Student: The target is ribonuclease VapC, with this sequence: MSVLVDTSVWVDHFRRPLPALIQLLRSDNVLTHPLVMLELACGTPPEPRARTLGDLALLRQTRLAMPGEVADWIERERLYGRGCGAVDCSLLASVLLTASTRLWTRDRRLAELAEQFGVHYVPPDLP

The starting minibinder is: MRRRLTREEVLFGAKALAARRSLAGEPPLTLAELREALRERIRRMDGAEEEDVEELVEEFFEKAREIYGEEEVVEDDEGGEVAFRRRR

The predicted pose of the binder on its target:
């Protein structure tokens, strides 16, 4: 089982290491996504920036739901007007395309959507 | 049965291990750890036989060293965190 780790979780981890994320990294179960990479690049990842972003870029990726696929999915599932943005929908759609994969997020609305589709990752409570 | 690896996947697997350790806040790979990671992945490579493993380890180690070795040498004993850091 693999986990797409969204931007909010990476930000928390960089401020204070998350034991659950460390375990997923050790077992090679962390996936990334170009939009997560883009959001992190817009922020202030740990210095040196190039090393941090380069390391993130070496993680495995989900399958990528293309914008048209995401748009069709939003319409089909009536996800519009519910407070989740294009990035959130793109990540969730990409997780749904990727076998044995769940989404870890700190965003409450995205977590609720992920739970609705049965792909929400709840990290274990580690010391 | 574990999936067989291509030659490119062997090399990228070692680089990805170093990245995952860095992101987890763990010590960087040493050169010895790089050799062991390559050995483990070469054993999963399509067409690799056990008697060829050590020769292939050295071949892939030299390829990895061409990318990362100069950084490793420069910082190896003084606080070396850059076993796989690419010099630009």
């Amino acid at each position: 089982m693999s986990v797409l780790v969204d931007t909010s979780v990476w930000v928390d981890h960089f401020r204070r290491p998350l034991p659950a994320l460390i375990q997923l990294l050790r077992s090679d179960n962390v996936l990334t996504h170009p939009l997560v990479m883009l959001e992190l690049a817009c922020g202030t990842p740990p210095e040196p920036r190039a090393r941090t972003l380069g390391d993130l870029a070496l993680l495995r990726q989900t399958r990528l739901a293309m914008p048209g696929e995401v748009a069709d999915w939003i319409e089909r599932e009536r996800l519009y007007g519910r407070g989740c943005g294009a990035v959130d929908c793109s990540l969730l759609a990409s997780v749904l395309l990727t076998a044995s994969t769940r989404l870890w997020t700190r965003d409450r609305r995205l977590a609720e959507l992920a739970e609705q589709f049965g792909v929400h990752y709840v990290p274990p409570d580690l010391p | 049965m574990r999936r067989r690896l291509t030659r490119e996947e062997v090399l990228f697997g070692a680089k990805a291990l170093a990245a995952r350790r860095s992101l987890a806040g763990e010590p960087p790979l040493t050169l010895a750890e790089l050799r062991e990671a390559l050995r483990e992945r070469i054993r999963r490579m399509d067409g690799a036989e056990e008697e060829d493993v050590e020769e292939l380890v050295e071949e892939f180690f030299e390829k990895a060293r061409e990318i990362y070795g100069e950084e490793e040498v420069v910082e190896d004993d003084e606080g070396g965190e850059v076993a796989f850091r690419r010099r630009r």

Tutor: Every structure and binding effect we discuss is computed, not measured.

Student: The first trial is R20Y+L23W, in the binder's first helix. R20 forms a salt bridge with target D28, hydrogen-bonds to the backbone of L25, and rests against L25 and L59. Binder L23 nestles among target W10, F14, L25, D55, L56 and L59, with a backbone hydrogen bond to H13. Does the variant hold on more tightly?

Tutor: Seemingly not; its predicted grip loosens greatly, and no reliable bound arrangement emerges. Bulky rings may fit these sites poorly, but the pair cannot tell us which substitution does the harm. The starting design remains the parent sequence, the best so far, on which the next trial builds.

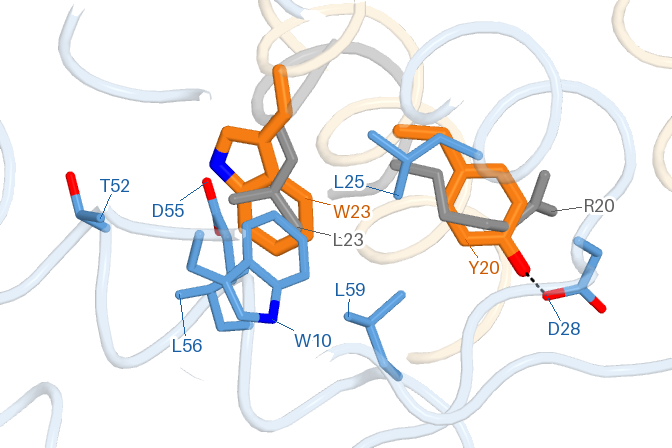
R20Y+L23W near target W10, L25, D28, D55 and L59, with old side chains gray, new ones orange and target residues blue. These views use one predicted model apiece and draw its polar contacts as dashes; the text counts only contacts that most of the models share.

Student: Binder F12, also in the first helix, has no steady contact with the target. What would you anticipate from F12R?

Tutor: A predicted improvement. R12 only grazes target A57 and L58, which hardly explains the gain. F12R joins the parent sequence.

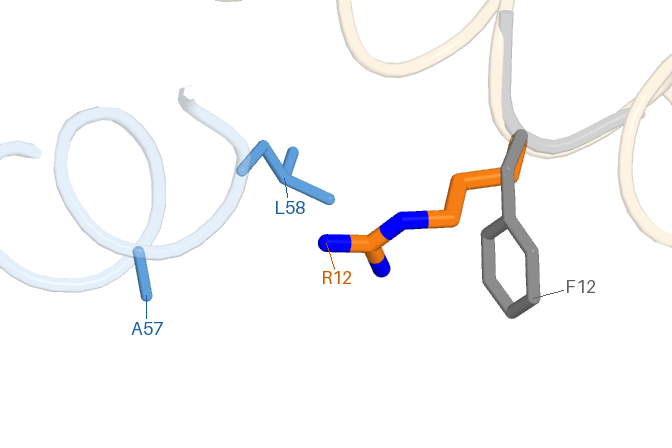
F12R beside target A57 and L58.

Student: Binder L23 now sits among target W10, L25, D55, L56 and L59, keeping its backbone bond to H13. Would L23E be a gain or a loss?

Tutor: A large predicted loss, with no dependable placement on the target. Glutamate would bring a negative charge into a mostly hydrophobic pocket, next to the acidic target D55. Giving up its surrounding water there is probably costly. L23 stays.

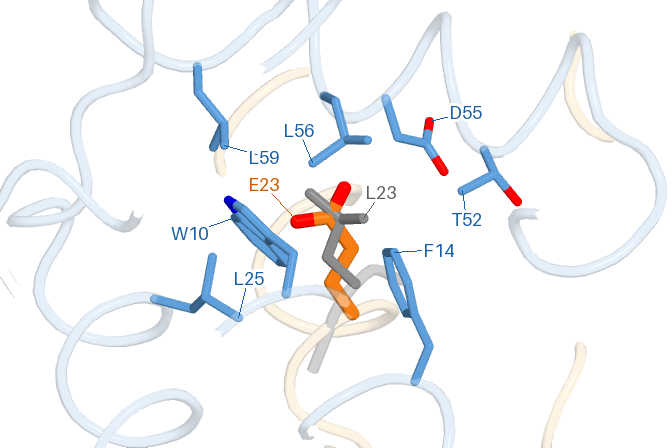
L23E overlaid on the parent sequence's pose, among target W10, F14, L25, D55, L56 and L59.

Student: Would L23Y, in that same pocket, bind any differently from the parent sequence?

Tutor: Yes, far more weakly in the prediction, and again the complex is uncertain. Tyrosine is uncharged, so avoiding charge is not enough. The pocket seems to suit a compact, branched hydrocarbon better than a long, rigid ring with a polar tip. Leucine is kept.

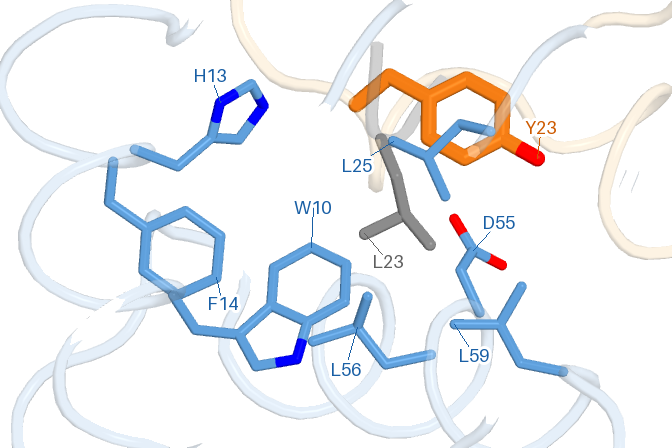
L23Y surrounded by target W10, H13, F14, L25, D55, L56 and L59.

Student: Binder E26, in a loop, touches target R26 and forms a salt bridge with it. Binder I42, in the second helix, has no lasting target contact. Would you expect E26D+I42A to loosen the hold?

Tutor: No, it is predicted to tighten it. The shorter D26 keeps the salt bridge, and A42 stays out of the interface. Elsewhere, binder Y68 and F84 come to rest against target R51. The binder may settle a little differently, though neither substitution can be credited alone. Both are carried forward.

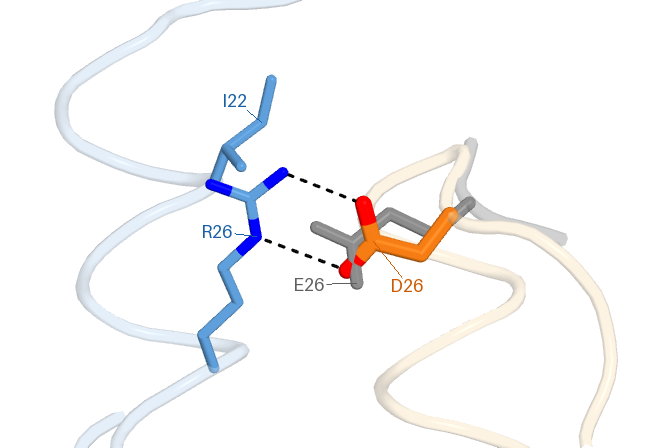
E26D near target I22 and R26.

Student: Binder S22, in the first helix, hydrogen-bonds to target D55. So does binder Y68, in the third helix, which also leans on target R51. Would you classify S22E+Y68E as affinity-enhancing, affinity-reducing or neutral?

Tutor: Neutral, as modelled. E22 lies against target D55, but both hydrogen bonds go, E68 has no steady partner, and binder F84 leaves target R51. The contacts don't explain why this costs so little, though it suggests those bonds are dispensable. Neither substitution is kept.

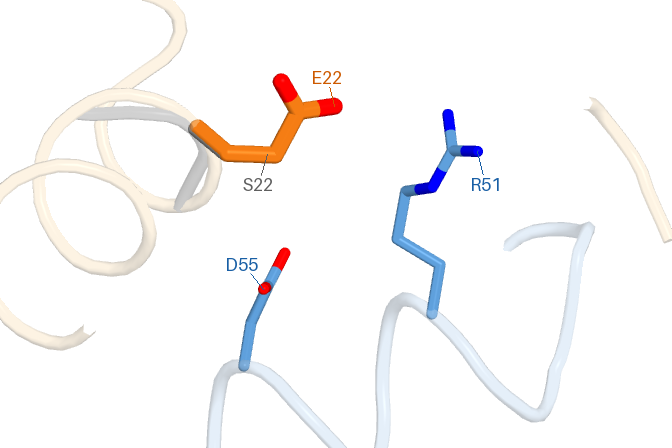
S22E beside target R51 and D55.

Student: Next is R20Y alone, replacing the arginine that engages target L25, D28 and L59. Does this variant hold on more tightly?

Tutor: Seemingly not; the computed grip loosens sharply, leaving no trustworthy pose. So R20Y is damaging even with L23 intact. Tyrosine cannot form the salt bridge to target D28, and its ring probably fits badly where a flexible chain lay. R20 stays.

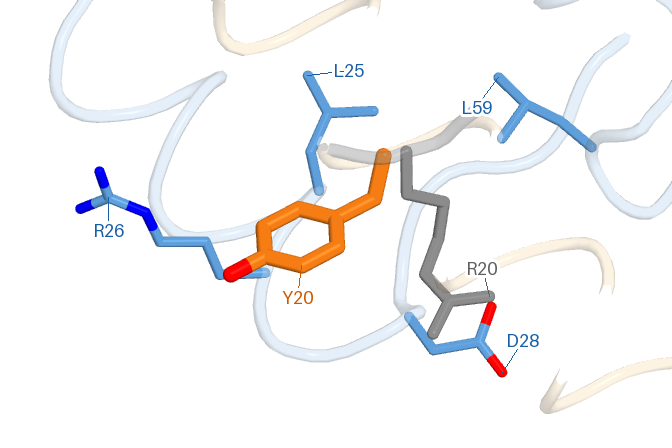
R20Y near target L25, R26, D28 and L59.

Student: If you replaced that same arginine with something small and polar, as in R20N, what would you anticipate?

Tutor: A decline in predicted binding, though milder than with tyrosine. N20 still touches target L25 and hydrogen-bonds to D28, but loses the salt bridge, the bond to the L25 backbone and the L59 contact. Binder Y68 picks up target G54, while binder R12 slips off target L58. Asparagine likely lacks the reach and charge this site prefers, and it is not kept.

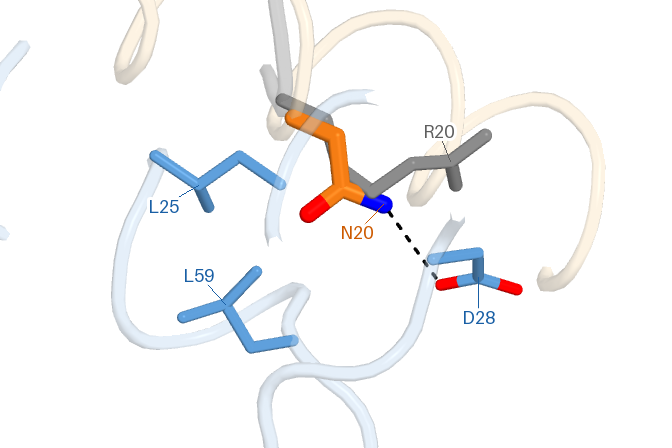
R20N beside target L25, D28 and L59.

Student: Binder R85, in the loop near the chain's end, only brushes target R51. Would R85P be a gain or a loss?

Tutor: Neither one, by the prediction. P85 makes a backbone hydrogen bond to target R51, and binder Y68 gains a contact with target A50. Removing a positive charge near another might sound helpful, but so glancing an encounter probably offers little repulsion to relieve. The parent sequence is unchanged.

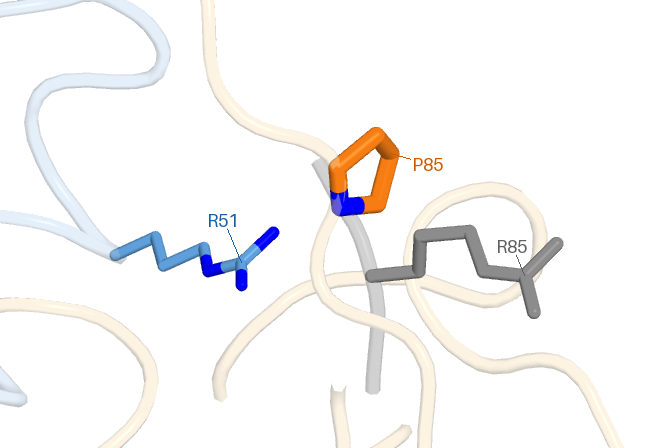
R85P next to target R51.

Student: In the parent sequence, R12 lies against target L58. Would R12Y bind any differently?

Tutor: No, essentially no differently in the model. Y12 keeps that contact and adds a hydrogen bond to the backbone of target L58. Either side chain seems able to cover the leucine, and an extra hydrogen bond need not help when it replaces one to water. R12 remains.

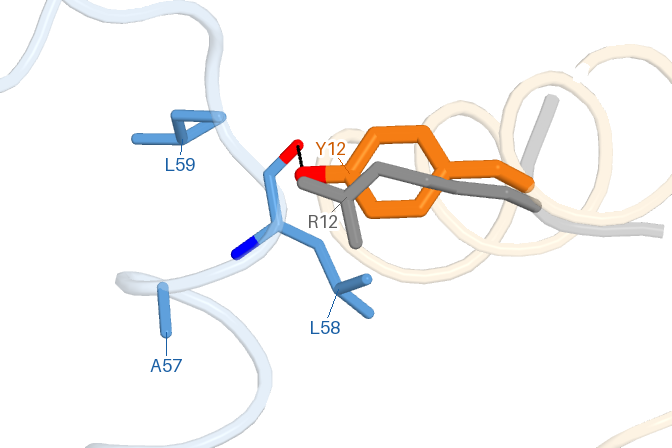
R12Y near target A57, L58 and L59.

Student: R20N+D26E alters both the arginine spanning target L25, D28 and L59 and the aspartate paired with target R26. Would you expect it to loosen the hold?

Tutor: Yes, the predicted hold loosens. N20 again touches target L25 and hydrogen-bonds to D28, while E26 preserves the salt bridge to target R26. Binder I67 and Y68 gain contacts with target L58 and G54, respectively. Since R20N alone also sets the design back, it is the likely cause. Neither substitution is kept.

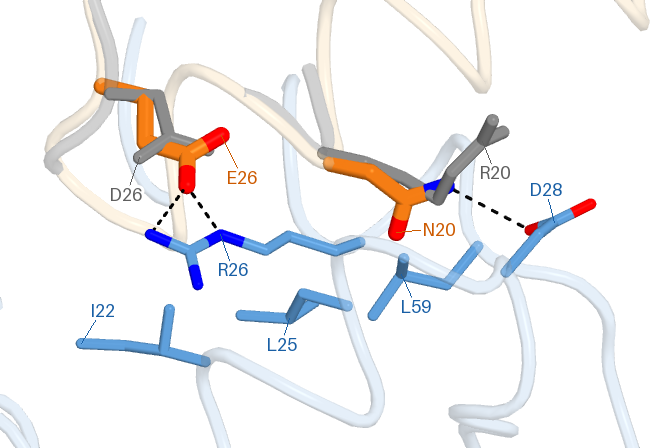
R20N+D26E with target I22, L25, R26, D28 and L59.

Student: R20K+R85D changes that same R20, along with the loop arginine that skims target R51. Is it affinity-enhancing, affinity-reducing or neutral?

Tutor: Affinity-reducing, as computed. K20 keeps the salt bridge to target D28 and the contact with L59, but lets go of L25. D85 scarcely reaches target R51, despite their opposite charges. Binder A24 also loses target I22, and binder F84 loses target R51. That thinner packing may matter, but this trial cannot divide the blame. The parent sequence stands.

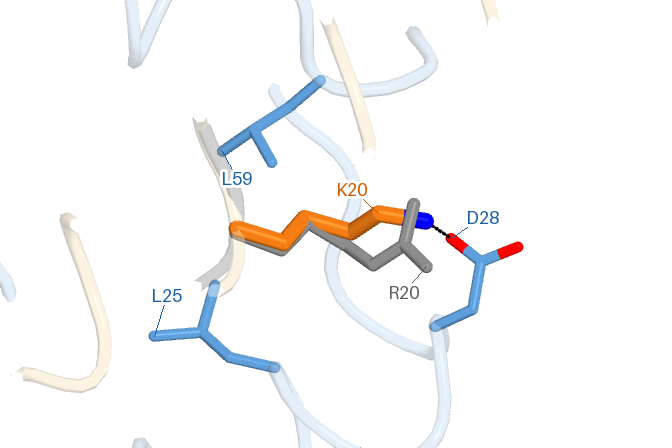
R20K beside target L25, D28 and L59.

Student: Binder S22 hydrogen-bonds to target D55. Does the S22W variant hold on more tightly?

Tutor: Seemingly not; its modelled grip stays similar. W22 trades the hydrogen bond for packing against target R51 and D55. This position apparently has room for a large ring, although its neighbor, binder position 23, does not take tyrosine. Serine stays.

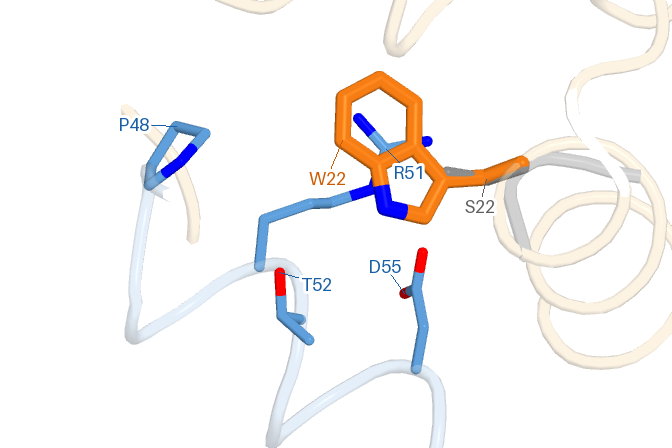
S22W near target P48, R51, T52 and D55.

Student: Binder K15, in the first helix, rests on target L58. What outcome would you anticipate for K15L?

Tutor: An improvement in predicted binding. L15 still meets target L58, now joined there by binder I67, while binder Y68 adds packing against target G54 and D55. Replacing a charged side chain with a hydrophobic one plausibly gives the target's leucine a better partner and lets the third helix settle alongside. K15L enters the parent sequence.

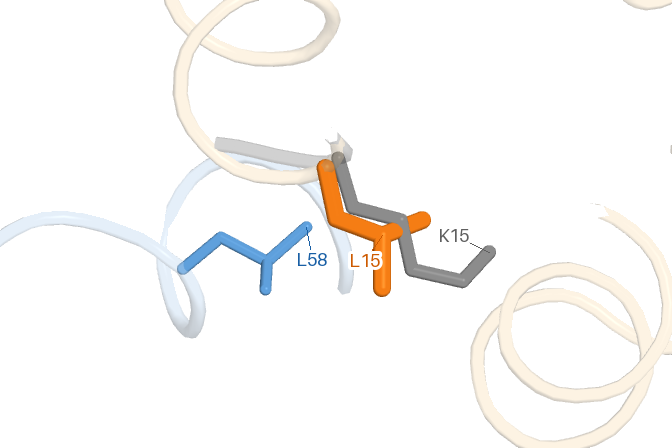
K15L against target L58.

Student: In this new parent sequence, R20 still engages target L25, D28 and L59. Would R20K alone be a gain or a loss?

Tutor: Neither one, according to the prediction. K20 retains the salt bridge to target D28 and the contact with L59, while the L25 contacts go and binder A24 parts from target I22. A long, positive side chain seems sufficient here. That casts suspicion on R85D in the earlier pair, but L15 is now present, so the comparison is imperfect. R20 is retained.

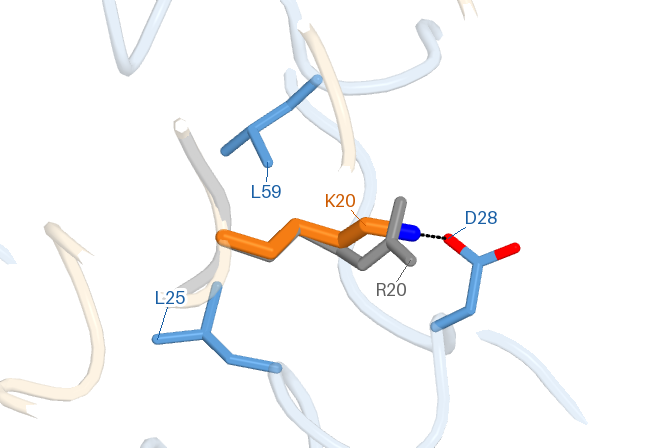
R20K with target L25, D28 and L59.

Student: Binder R12 now hydrogen-bonds to the backbone of target A57 and touches L58. Would R12F, restoring the starting residue, bind any differently?

Tutor: No, predicted binding is essentially the same. F12 lies against target L58 without the hydrogen bond, and binder R87 gains a contact with target P48. Phenylalanine had no steady contact in the starting design, so arginine's earlier advantage may depend on the surrounding sequence. R12 stays.

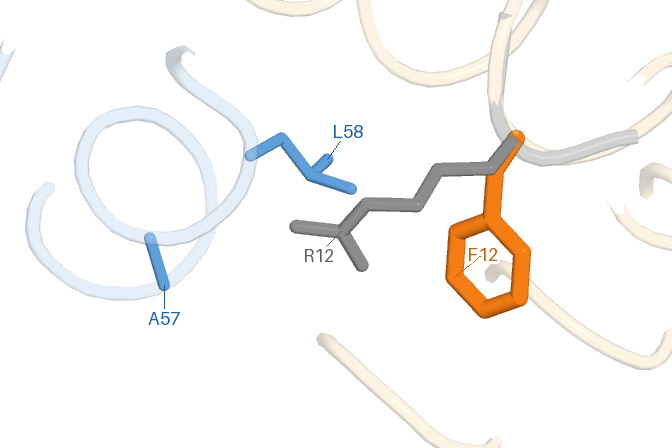
R12F beside target A57 and L58.

Student: Binder E72, in a loop, touches target P48. Would you expect E72H to loosen the hold?

Tutor: No, the computed hold is about unchanged. H72 keeps the contact with target P48 and also reaches R51. This part of the interface seems to accept either side chain, and the substitution is not carried forward.

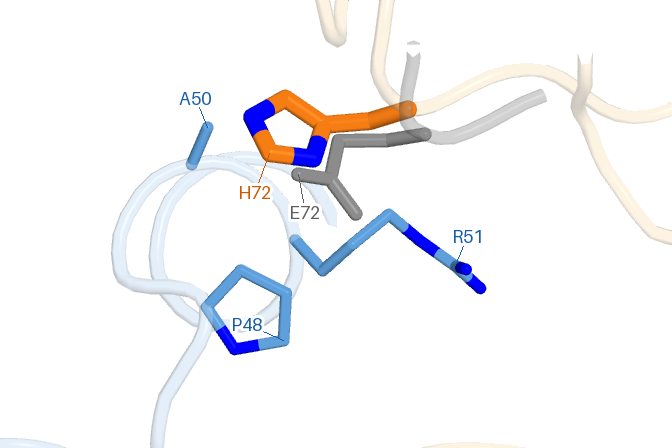
E72H near target P48, A50 and R51.

Student: Which design comes out best overall?

Tutor: The one carrying F12R+K15L+E26D+I42A. It is predicted to bind far better than the start, with a confidently modelled interface. Its sequence is: MRRRLTREEVLRGALALAARRSLAGDPPLTLAELREALRERARRMDGAEEEDVEELVEEFFEKAREIYGEEEVVEDDEGGEVAFRRRR

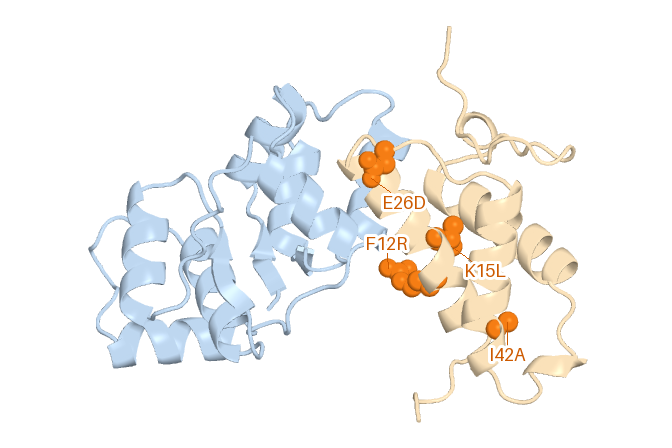
The final complex, with the target pale blue, the binder pale orange and side chains that differ from the start as orange spheres.

Student: So what does this target want from a binder?

Tutor: The predictions favor a first helix anchored at positions 20 and 23. Position 23 does best with leucine, in the pocket lined by target W10, L25, L56 and L59. Position 20 favors a long, positive side chain that reaches target D28 and L59: arginine, or lysine at least when L15 is present. At position 15, leucine suits target L58 better than lysine does. An acidic residue at binder position 26 pairs with target R26, with aspartate favored in the company of A42.

Binder positions 22, 68 and 72 look more forgiving, as does 12 in the later designs, and extra contacts there do not by themselves promise stronger predicted binding. The predictions argue against glutamate or a bulky aromatic ring at 23, and against tyrosine or a short, neutral side chain at 20.